The starting design is a 92-residue minibinder that sits against its target, an MmcQ/YjbR family DNA-binding protein from Actinomycetes, mainly through two strands, nearby loops and its second helix. All structures and binding effects described here come from a model, and none has been measured.

Target: MTPEQVREFALAMPEAVEQETWGHPTFRVRDRIFASTSADGVVAIIRASKEDQAELMAADPETYDPADYFGRYGWVRAQLASADPDEIRELVVEGWRRAAPKRLVARYDGTPARTPGR

Starting design: MTFEEVLKEKLKERGNTDFEIIDSKVKKIKGRDVAAFKIIFPDEPDVPHFYMVVKDDNGEWHVLWIGDNDPIQSEEELNDALEYNYPYMISR

Backbone model:
Amino acid sequence: MTPEQVREFALAMPEAVEQETWGHPTFRVRDRIFASTSADGVVAIIRASKEDQAELMAADPETYDPADYFGRYGWVRAQLASADPDEIRELVVEGWRRAAPKRLVARYDGTPARTPGR
Amino acid sequence: MTFEEVLKEKLKERGNTDFEIIDSKVKKIKGRDVAAFKIIFPDEPDVPHFYMVVKDDNGEWHVLWIGDNDPIQSEEELNDALEYNYPYMISR
């Protein structure tokens, strides 16, 4: 897959913006980073949990490893040459969900509008 | 301009107009004053966000989000984030 596909997935998220940081694209909601691509377009960095990082690495160790600094907190580095675009799309959505205000997440998921059994 | 004034101006330019600074400090890193700010947004007051502010060698100001309560839960982790980001902010 390509860094342009990651960009398309990230910018599809509510209130997502692109900002260059350290010479490469970052994707943010309310200034909080949830994804980025490397300057050479080889990898993506995606905001995740330590639990999700461990599961991804166990399932596909060729593709996923810890991000540099934020990897100690669960952020994942994905090799775009071996990444599945559908899986990366889901990871970008989850990264956005972790970074976005709760009101945006609830609107995106449709959860608060639901009245169970009424 | 003060570190705080720079932070406020930059956040407002990025559309983050409703925030509160709940803590701040200035540290020296390699002889340079570096500010760290802990802020909250009113729609998520329980989720602190951490920003780094520094003036580079060209006299340009930089403001960077360096984490929230998910990666930063202690002063040690905040200091690690400041030191990690410092060379990238200065070399711009």
């Amino acid at each position: 897959m390509t860094p342009e596909q990651v960009r398309e997935f990230a910018l599809a998220m509510p209130e997502a913006v692109e900002q260059e940081t350290w010479g490469h694209p970052t994707f943010r909601v309310r200034d909080r980073i949830f994804a980025s691509t490397s300057a050479d377009g080889v990898v993506a960095i995606i905001r995740a949990s330590k639990e999700d990082q461990a599961e991804l690495m166990a399932a596909d160790p060729e593709t996923y490893d810890p991000a540099d600094y934020f990897g100690r907190y669960g952020w994942v580095r994905a090799q775009l040459a071996s990444a599945d675009p559908d899986e990366i799309r889901e990871l970008v959505v989850e990264g956005w969900r972790r970074a976005a205000p709760k009101r945006l997440v609830a609107r995106y998921d449709g959860t608060p509008a639901r009245t169970p059994g009424r | 301009m003060t570190f705080e004034e720079v932070l406020k101006e930059k956040l407002k330019e990025r559309g983050n107009t409703d925030f509160e600074i709940i803590d701040s400090k200035v540290k020296k890193i390699k002889g340079r004053d570096v500010a760290a700010f802990k802020i909250i947004f009113p729609d998520e007051p329980d989720v602190p966000h951490f920003y780094m502010v520094v003036k580079d060698d060209n006299g340009e100001w930089h403001v960077l989000w360096i984490g929230d309560n998910d990666p930063i839960q202690s002063e040690e982790e905040l200091n690690d984030a400041l030191e990690y980001n410092y060379p990238y902010m200065i070399s711009r």

The binder's third and fourth strands meet the target around Asp31, Arg32 and Ile33, and its acidic residues reach toward several target arginines. Binder Pro71 and the second helix lie against an aromatic patch formed by the target's Tyr69, Phe70 and Tyr73, while binder Tyr88 rests on target Trp22. Each mutant is made from, and compared with, the template: the best design so far, beginning with this one.

## Mutant 1: L64D

L64D is predicted to boost binding. Leu64, on the binder's fourth strand, lies against target Trp22, and aspartate exchanges that contact for a salt bridge to target Arg28. It also comes close to the like charge of target Asp31, but the new pairing apparently outweighs that cost. L64D joins the template.

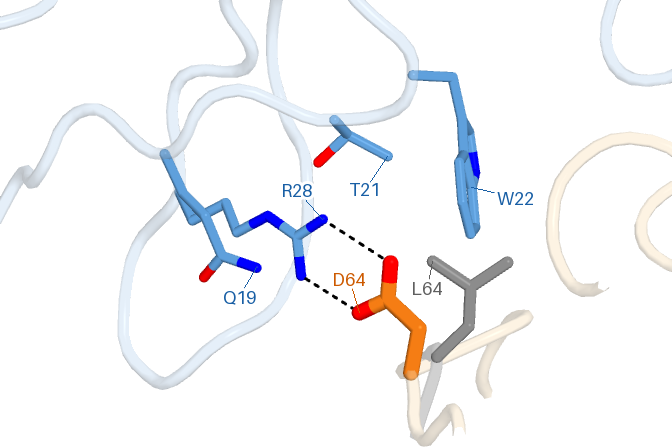
L64D, with the old side chain in gray, the new one in orange, and target Gln19, Thr21, Trp22 and Arg28 in blue. In every panel, a dashed line is a polar contact in that particular model; the text counts only contacts that most of the models share.

## Mutant 2: D80Q

With D80Q, predicted binding is about the same. Asp80, on the binder's second helix, forms a salt bridge with target Arg72. Glutamine hydrogen-bonds to the same arginine and leans on target Tyr69, which may make up for the missing charge. The template keeps Asp80.

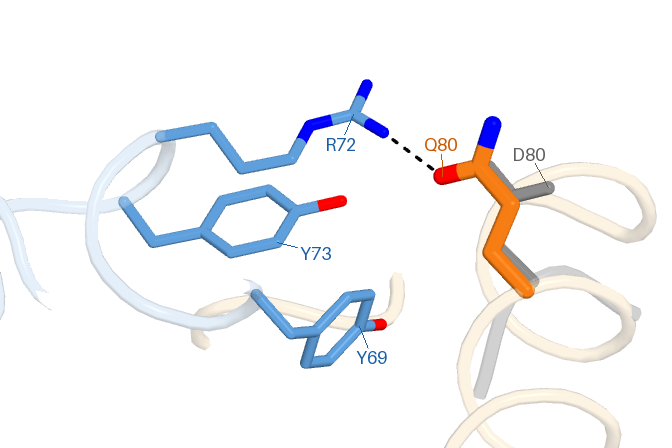
D80Q beside target Tyr69, Arg72 and Tyr73.

## Mutant 3: W65V

The W65V mutant is less likely to bind, by the model. Trp65, on the binder's fourth strand, covers target Arg32 and Ile33. The mutant cannot be placed reliably on the target, so its contacts are unknown, but valine is probably too small to fill the space of the indole ring.

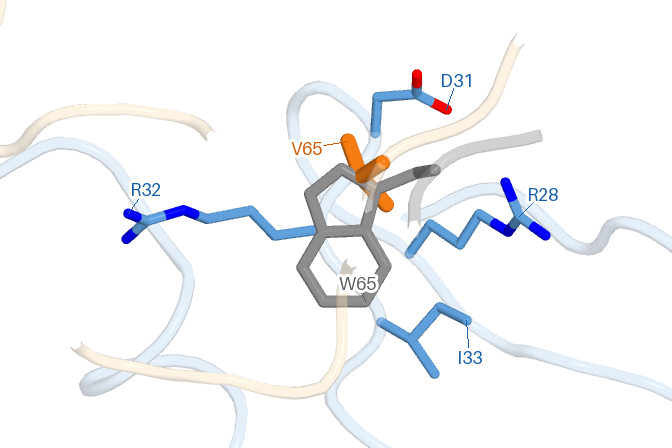
W65V with target Arg28, Asp31, Arg32 and Ile33.

## Mutant 4: D43N

D43N is predicted to diminish binding. From a binder loop, Asp43 forms salt bridges with target Arg30 and Arg103, whereas asparagine only grazes Arg30. New contacts elsewhere, binder Asp70 with target Arg47 and binder Arg92 with target Trp22, do not compensate. Since the two side chains are similar in size, charge is the likely difference.

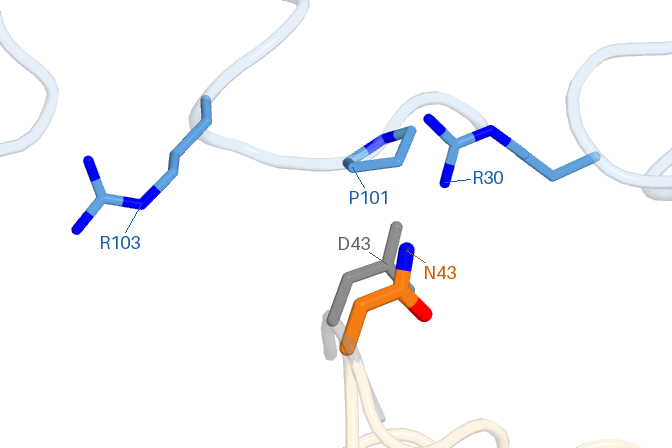
D43N near target Arg30, Pro101 and Arg103.

## Mutant 5: M89E

By the model, M89E makes the design less likely to bind. Met89, on the binder's second helix, hardly reaches target Trp22, and glutamate settles against it. Binder Phe41, Glu44 and Pro87 also gain contacts, while binder Tyr51 stops packing against target Asp31. These mixed changes do not clearly explain the result.

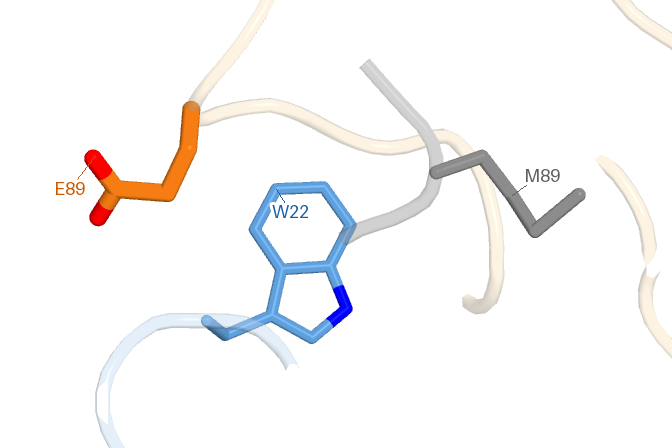
M89E and target Trp22, with the old binder superimposed on the new pose.

## Mutant 6: A81F

Predicted binding diminishes with A81F. Ala81, on the binder's second helix, just brushes target Tyr69. Phenylalanine presses against both Tyr69 and Phe70 of the target, but the binder shifts and its Tyr51 loses its packing on target Asp31. The ring may fit only by displacing the rest of the interface.

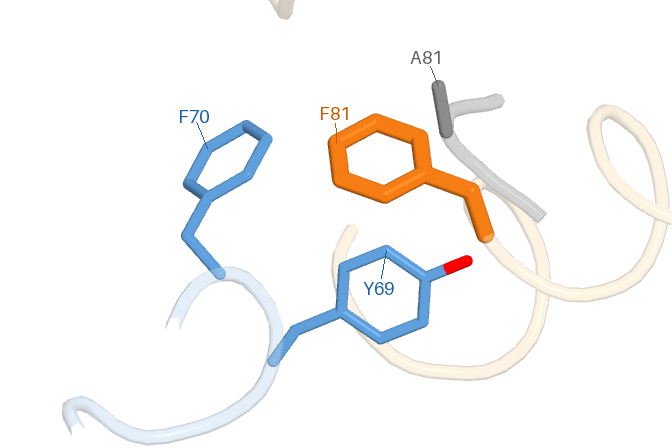
A81F next to target Tyr69 and Phe70.

## Mutant 7: Y51F

Y51F is predicted to diminish binding sharply. Tyr51, on the binder's third strand, rests against target Asp31 and hydrogen-bonds to it. Phenylalanine lacks only the hydroxyl, yet the model finds no dependable arrangement for the complex, which suggests that the polar tip matters a great deal.

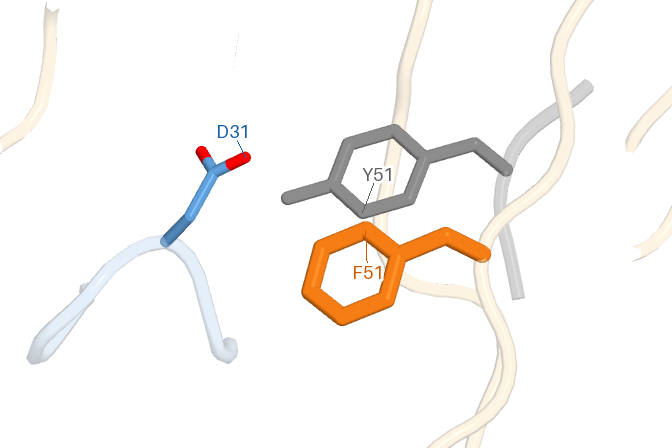
Y51F opposite target Asp31.

## Mutant 8: Y51N

The model makes Y51N far less likely to bind. With asparagine replacing the tyrosine that bonds to target Asp31, the binder's placement is again uncertain. Asparagine can form hydrogen bonds but is much shorter, so the position plausibly needs reach as well as polarity.

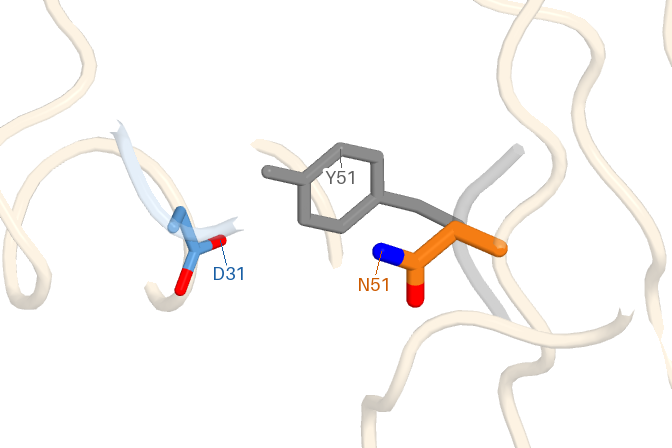
Y51N shown with target Asp31.

## Mutant 9: Y84V

Y84V leaves the design less likely to bind, by the model. Tyr84, on the binder's second helix, lies against target Tyr69, and valine touches both that residue and target Phe70. The contacts alone do not explain the loss, though a broad ring may cover this surface better, and valine is generally less comfortable in a helix.

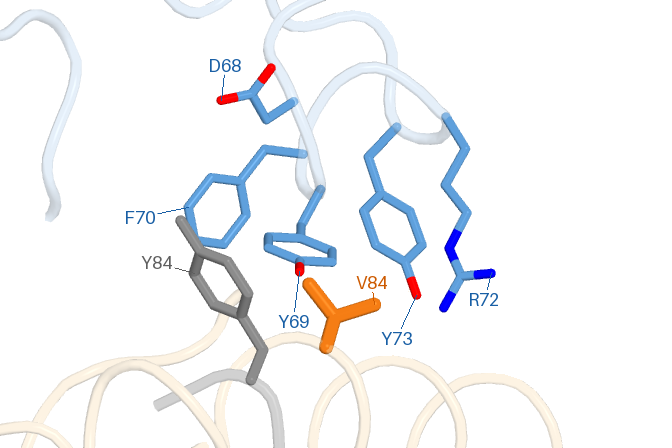
Y84V among target Asp68, Tyr69, Phe70, Arg72 and Tyr73.

## Mutant 10: P71M

P71M is predicted to boost binding greatly. In the template, the binder's loop residue Pro71 packs only against target Tyr73. Methionine extends across target Phe70, Tyr73 and Trp75, and a backbone hydrogen bond forms to Tyr73. Binder Asp70 also gains a salt bridge to target Arg47, and binder Tyr84 now meets target Phe70. A flexible, nonpolar chain seems well suited to following these aromatic faces. The template now carries L64D/P71M.

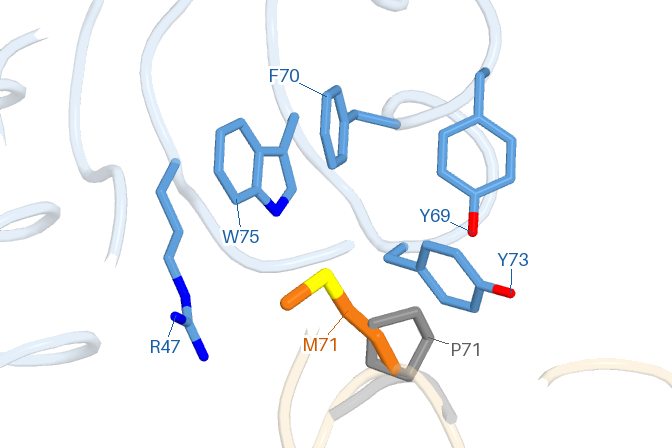
P71M with target Arg47, Tyr69, Phe70, Tyr73 and Trp75.

## Mutant 11: D70P

Against the new template, D70P is predicted to diminish binding. The binder loop gives up its salt bridge from Asp70 to target Arg47, which proline scarcely contacts. Losing the charge pair is the simplest explanation, although proline might also constrain the backbone next to binder Met71.

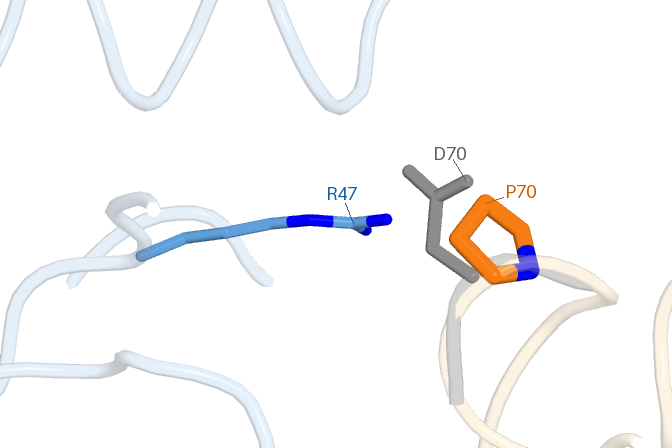
D70P beside target Arg47.

## Mutant 12: M71Y

The M71Y mutant is much less likely to bind, by the model. Tyrosine keeps methionine's contacts with the aromatic patch and adds hydrogen bonds to target Arg47 and Trp75. Elsewhere, binder Phe41 reaches target Arg30, while binder Tyr84 leaves target Phe70. The contacts do not account for so large a drop; perhaps a rigid ring fits less easily than a pliable chain.

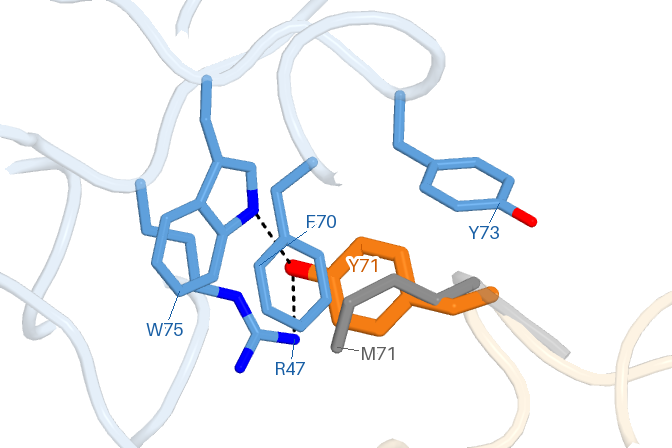
M71Y among target Arg47, Phe70, Tyr73 and Trp75.

## Mutant 13: Y51E

Y51E leaves predicted binding essentially unchanged. Glutamate still lies against target Asp31, but without tyrosine's hydrogen bond and with a like charge. Binder Leu11 gains contact with target Asp31 and binder Arg14 with target Gln19, while binder Asp70 and Tyr84 lose their links to target Arg47 and Phe70. The gains may offset the losses, and glutamate is at least polar and longer than asparagine. Tyr51 stays in the template.

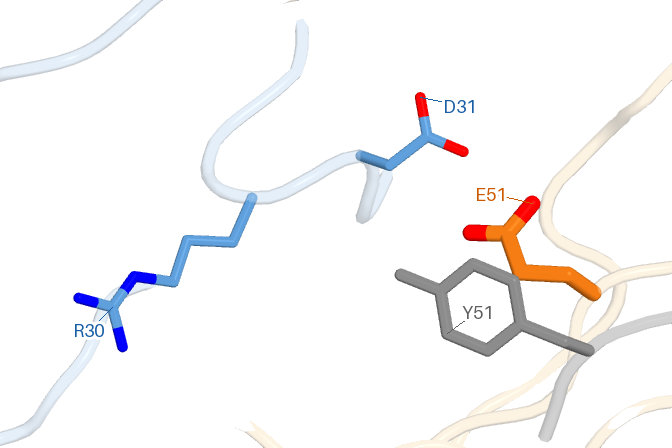
Y51E near target Arg30 and Asp31.

## Mutant 14: E44F

The model predicts that E44F diminishes binding. Glu44, in a binder loop, pairs with target Arg32 and rests on target Pro101. Phenylalanine touches both, and target Arg30 too, but cannot form the salt bridge, and the backbone hydrogen bond between binder Met71 and target Tyr73 also goes. Extra packing seems a poor substitute for charge among these arginines.

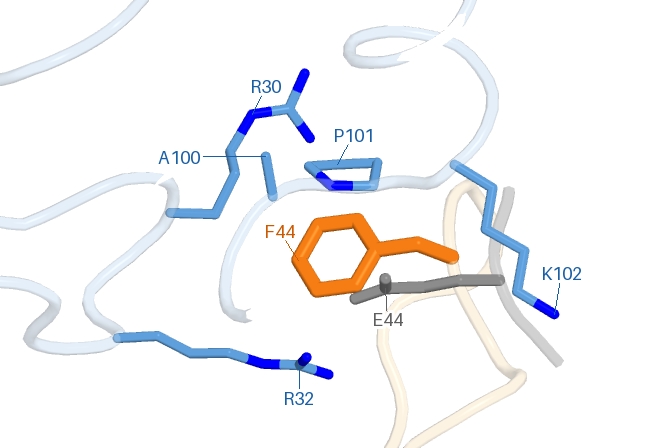
E44F with target Arg30, Arg32, Ala100, Pro101 and Lys102.

## Mutant 15: Y51R

With Y51R, the design is less likely to bind, by the model. Arginine replaces tyrosine's contacts at target Asp31 with a salt bridge and hydrogen-bonds to the backbone of target Arg30. Binder Phe41, Glu44 and Trp65 gain contacts, but binder His49 loses its hydrogen bond to target Arg32, and binder Asp70 and Tyr84 lose their hold on target Arg47 and Phe70. An attractive local pairing may thus come at a cost to the wider interface.

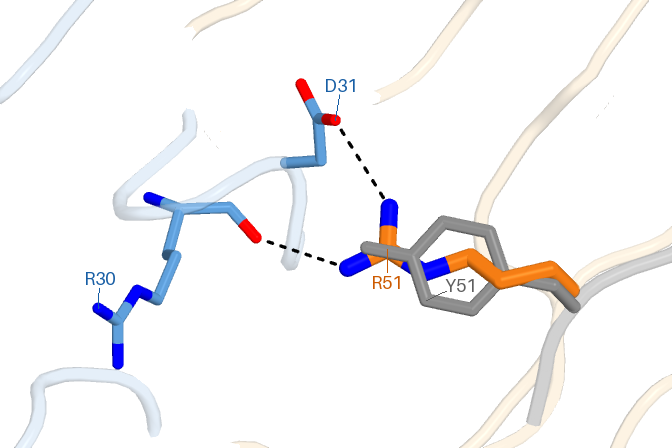
Y51R alongside target Arg30 and Asp31.

## Mutant 16: M71D

M71D is predicted to diminish binding severely. Aspartate keeps the contacts with target Phe70 and Tyr73, including the backbone hydrogen bond, but no longer packs against target Trp75, which binder Trp65 now touches. The likely penalty comes from placing a short, charged group against aromatic rings, where it sheds water without gaining a salt bridge.

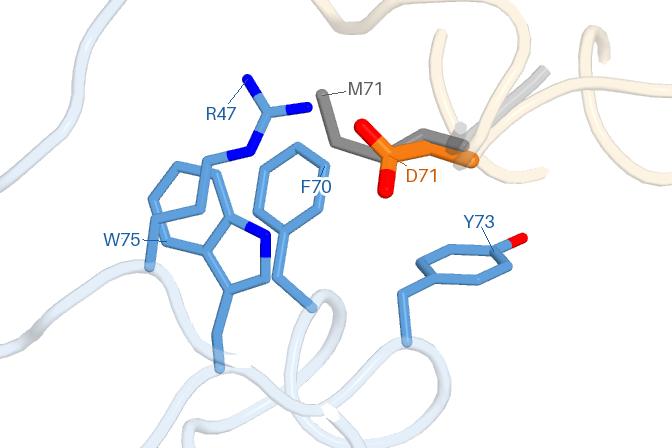
M71D with target Arg47, Phe70, Tyr73 and Trp75.

## Mutant 17: E44G

By the model, E44G is far less likely to bind. Glycine gives up both the salt bridge to target Arg32 and the packing on target Pro101. Binder Asp46 picks up target Lys102, but binder His49 and Asp70 lose their bonds to target Arg32 and Arg47. The drop is larger than with phenylalanine, suggesting that bulk and charge both count here; glycine may also loosen the loop.

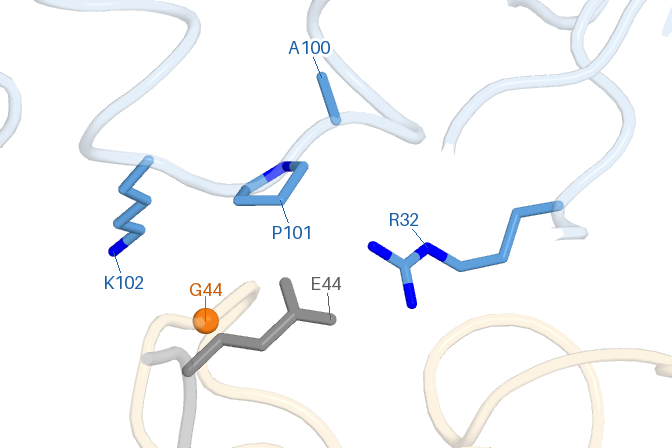
E44G near target Arg32, Ala100, Pro101 and Lys102.

## Mutant 18: H49D

H49D is predicted to boost binding. His49, on the binder's third strand, lies against target Arg32 and hydrogen-bonds to it. Aspartate preserves the packing and makes a salt bridge, and binder Phe41 comes to rest on target Arg30. A full negative charge probably suits this arginine better than histidine does. H49D is carried forward.

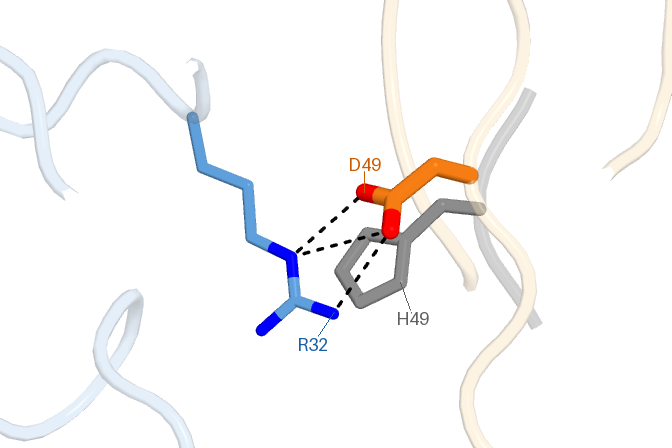
H49D facing target Arg32.

## The final design

The best design is L64D/P71M/H49D. By the model, it is far more likely to bind than the starting design, and its interface is predicted with confidence.

Final design: MTFEEVLKEKLKERGNTDFEIIDSKVKKIKGRDVAAFKIIFPDEPDVPDFYMVVKDDNGEWHVDWIGDNDMIQSEEELNDALEYNYPYMISR

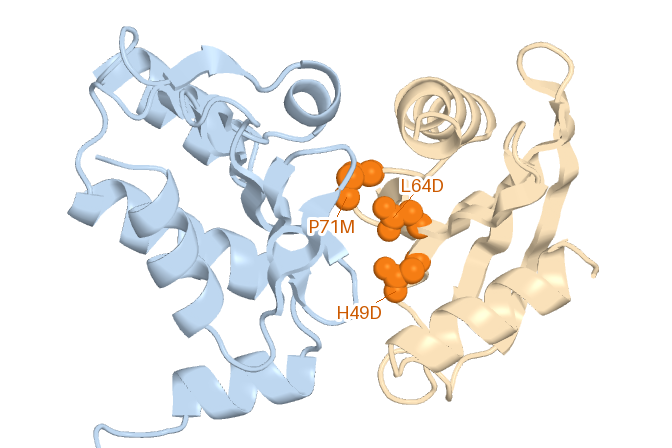
The whole final complex, with the target in pale blue, the binder in pale orange and the side chains that differ from the start as orange spheres.

## What this target wants

The predictions favor acidic side chains facing the target's arginines: binder Asp43 at Arg30 and Arg103, Glu44 and Asp49 at Arg32, Asp64 at Arg28, and Asp70 at Arg47. Removing the charge at binder position 43, 44 or 70 is disfavored, whereas position 80 accepts a glutamine that still bonds to target Arg72.

At the target's aromatic patch, they favor a flexible, nonpolar methionine at binder position 71, well ahead of proline, tyrosine or aspartate. Binder positions 65 and 84 do better with their large rings than with valine. Position 51, opposite target Asp31, appears to need both reach and a polar tip: tyrosine and glutamate fare about equally, arginine less well, and phenylalanine and asparagine far worse.

On the binder's second helix, the predictions argue against a bulky ring at position 81 and a glutamate at position 89. Both add local contacts yet diminish predicted binding, so a new contact is best judged together with what happens across the rest of the interface.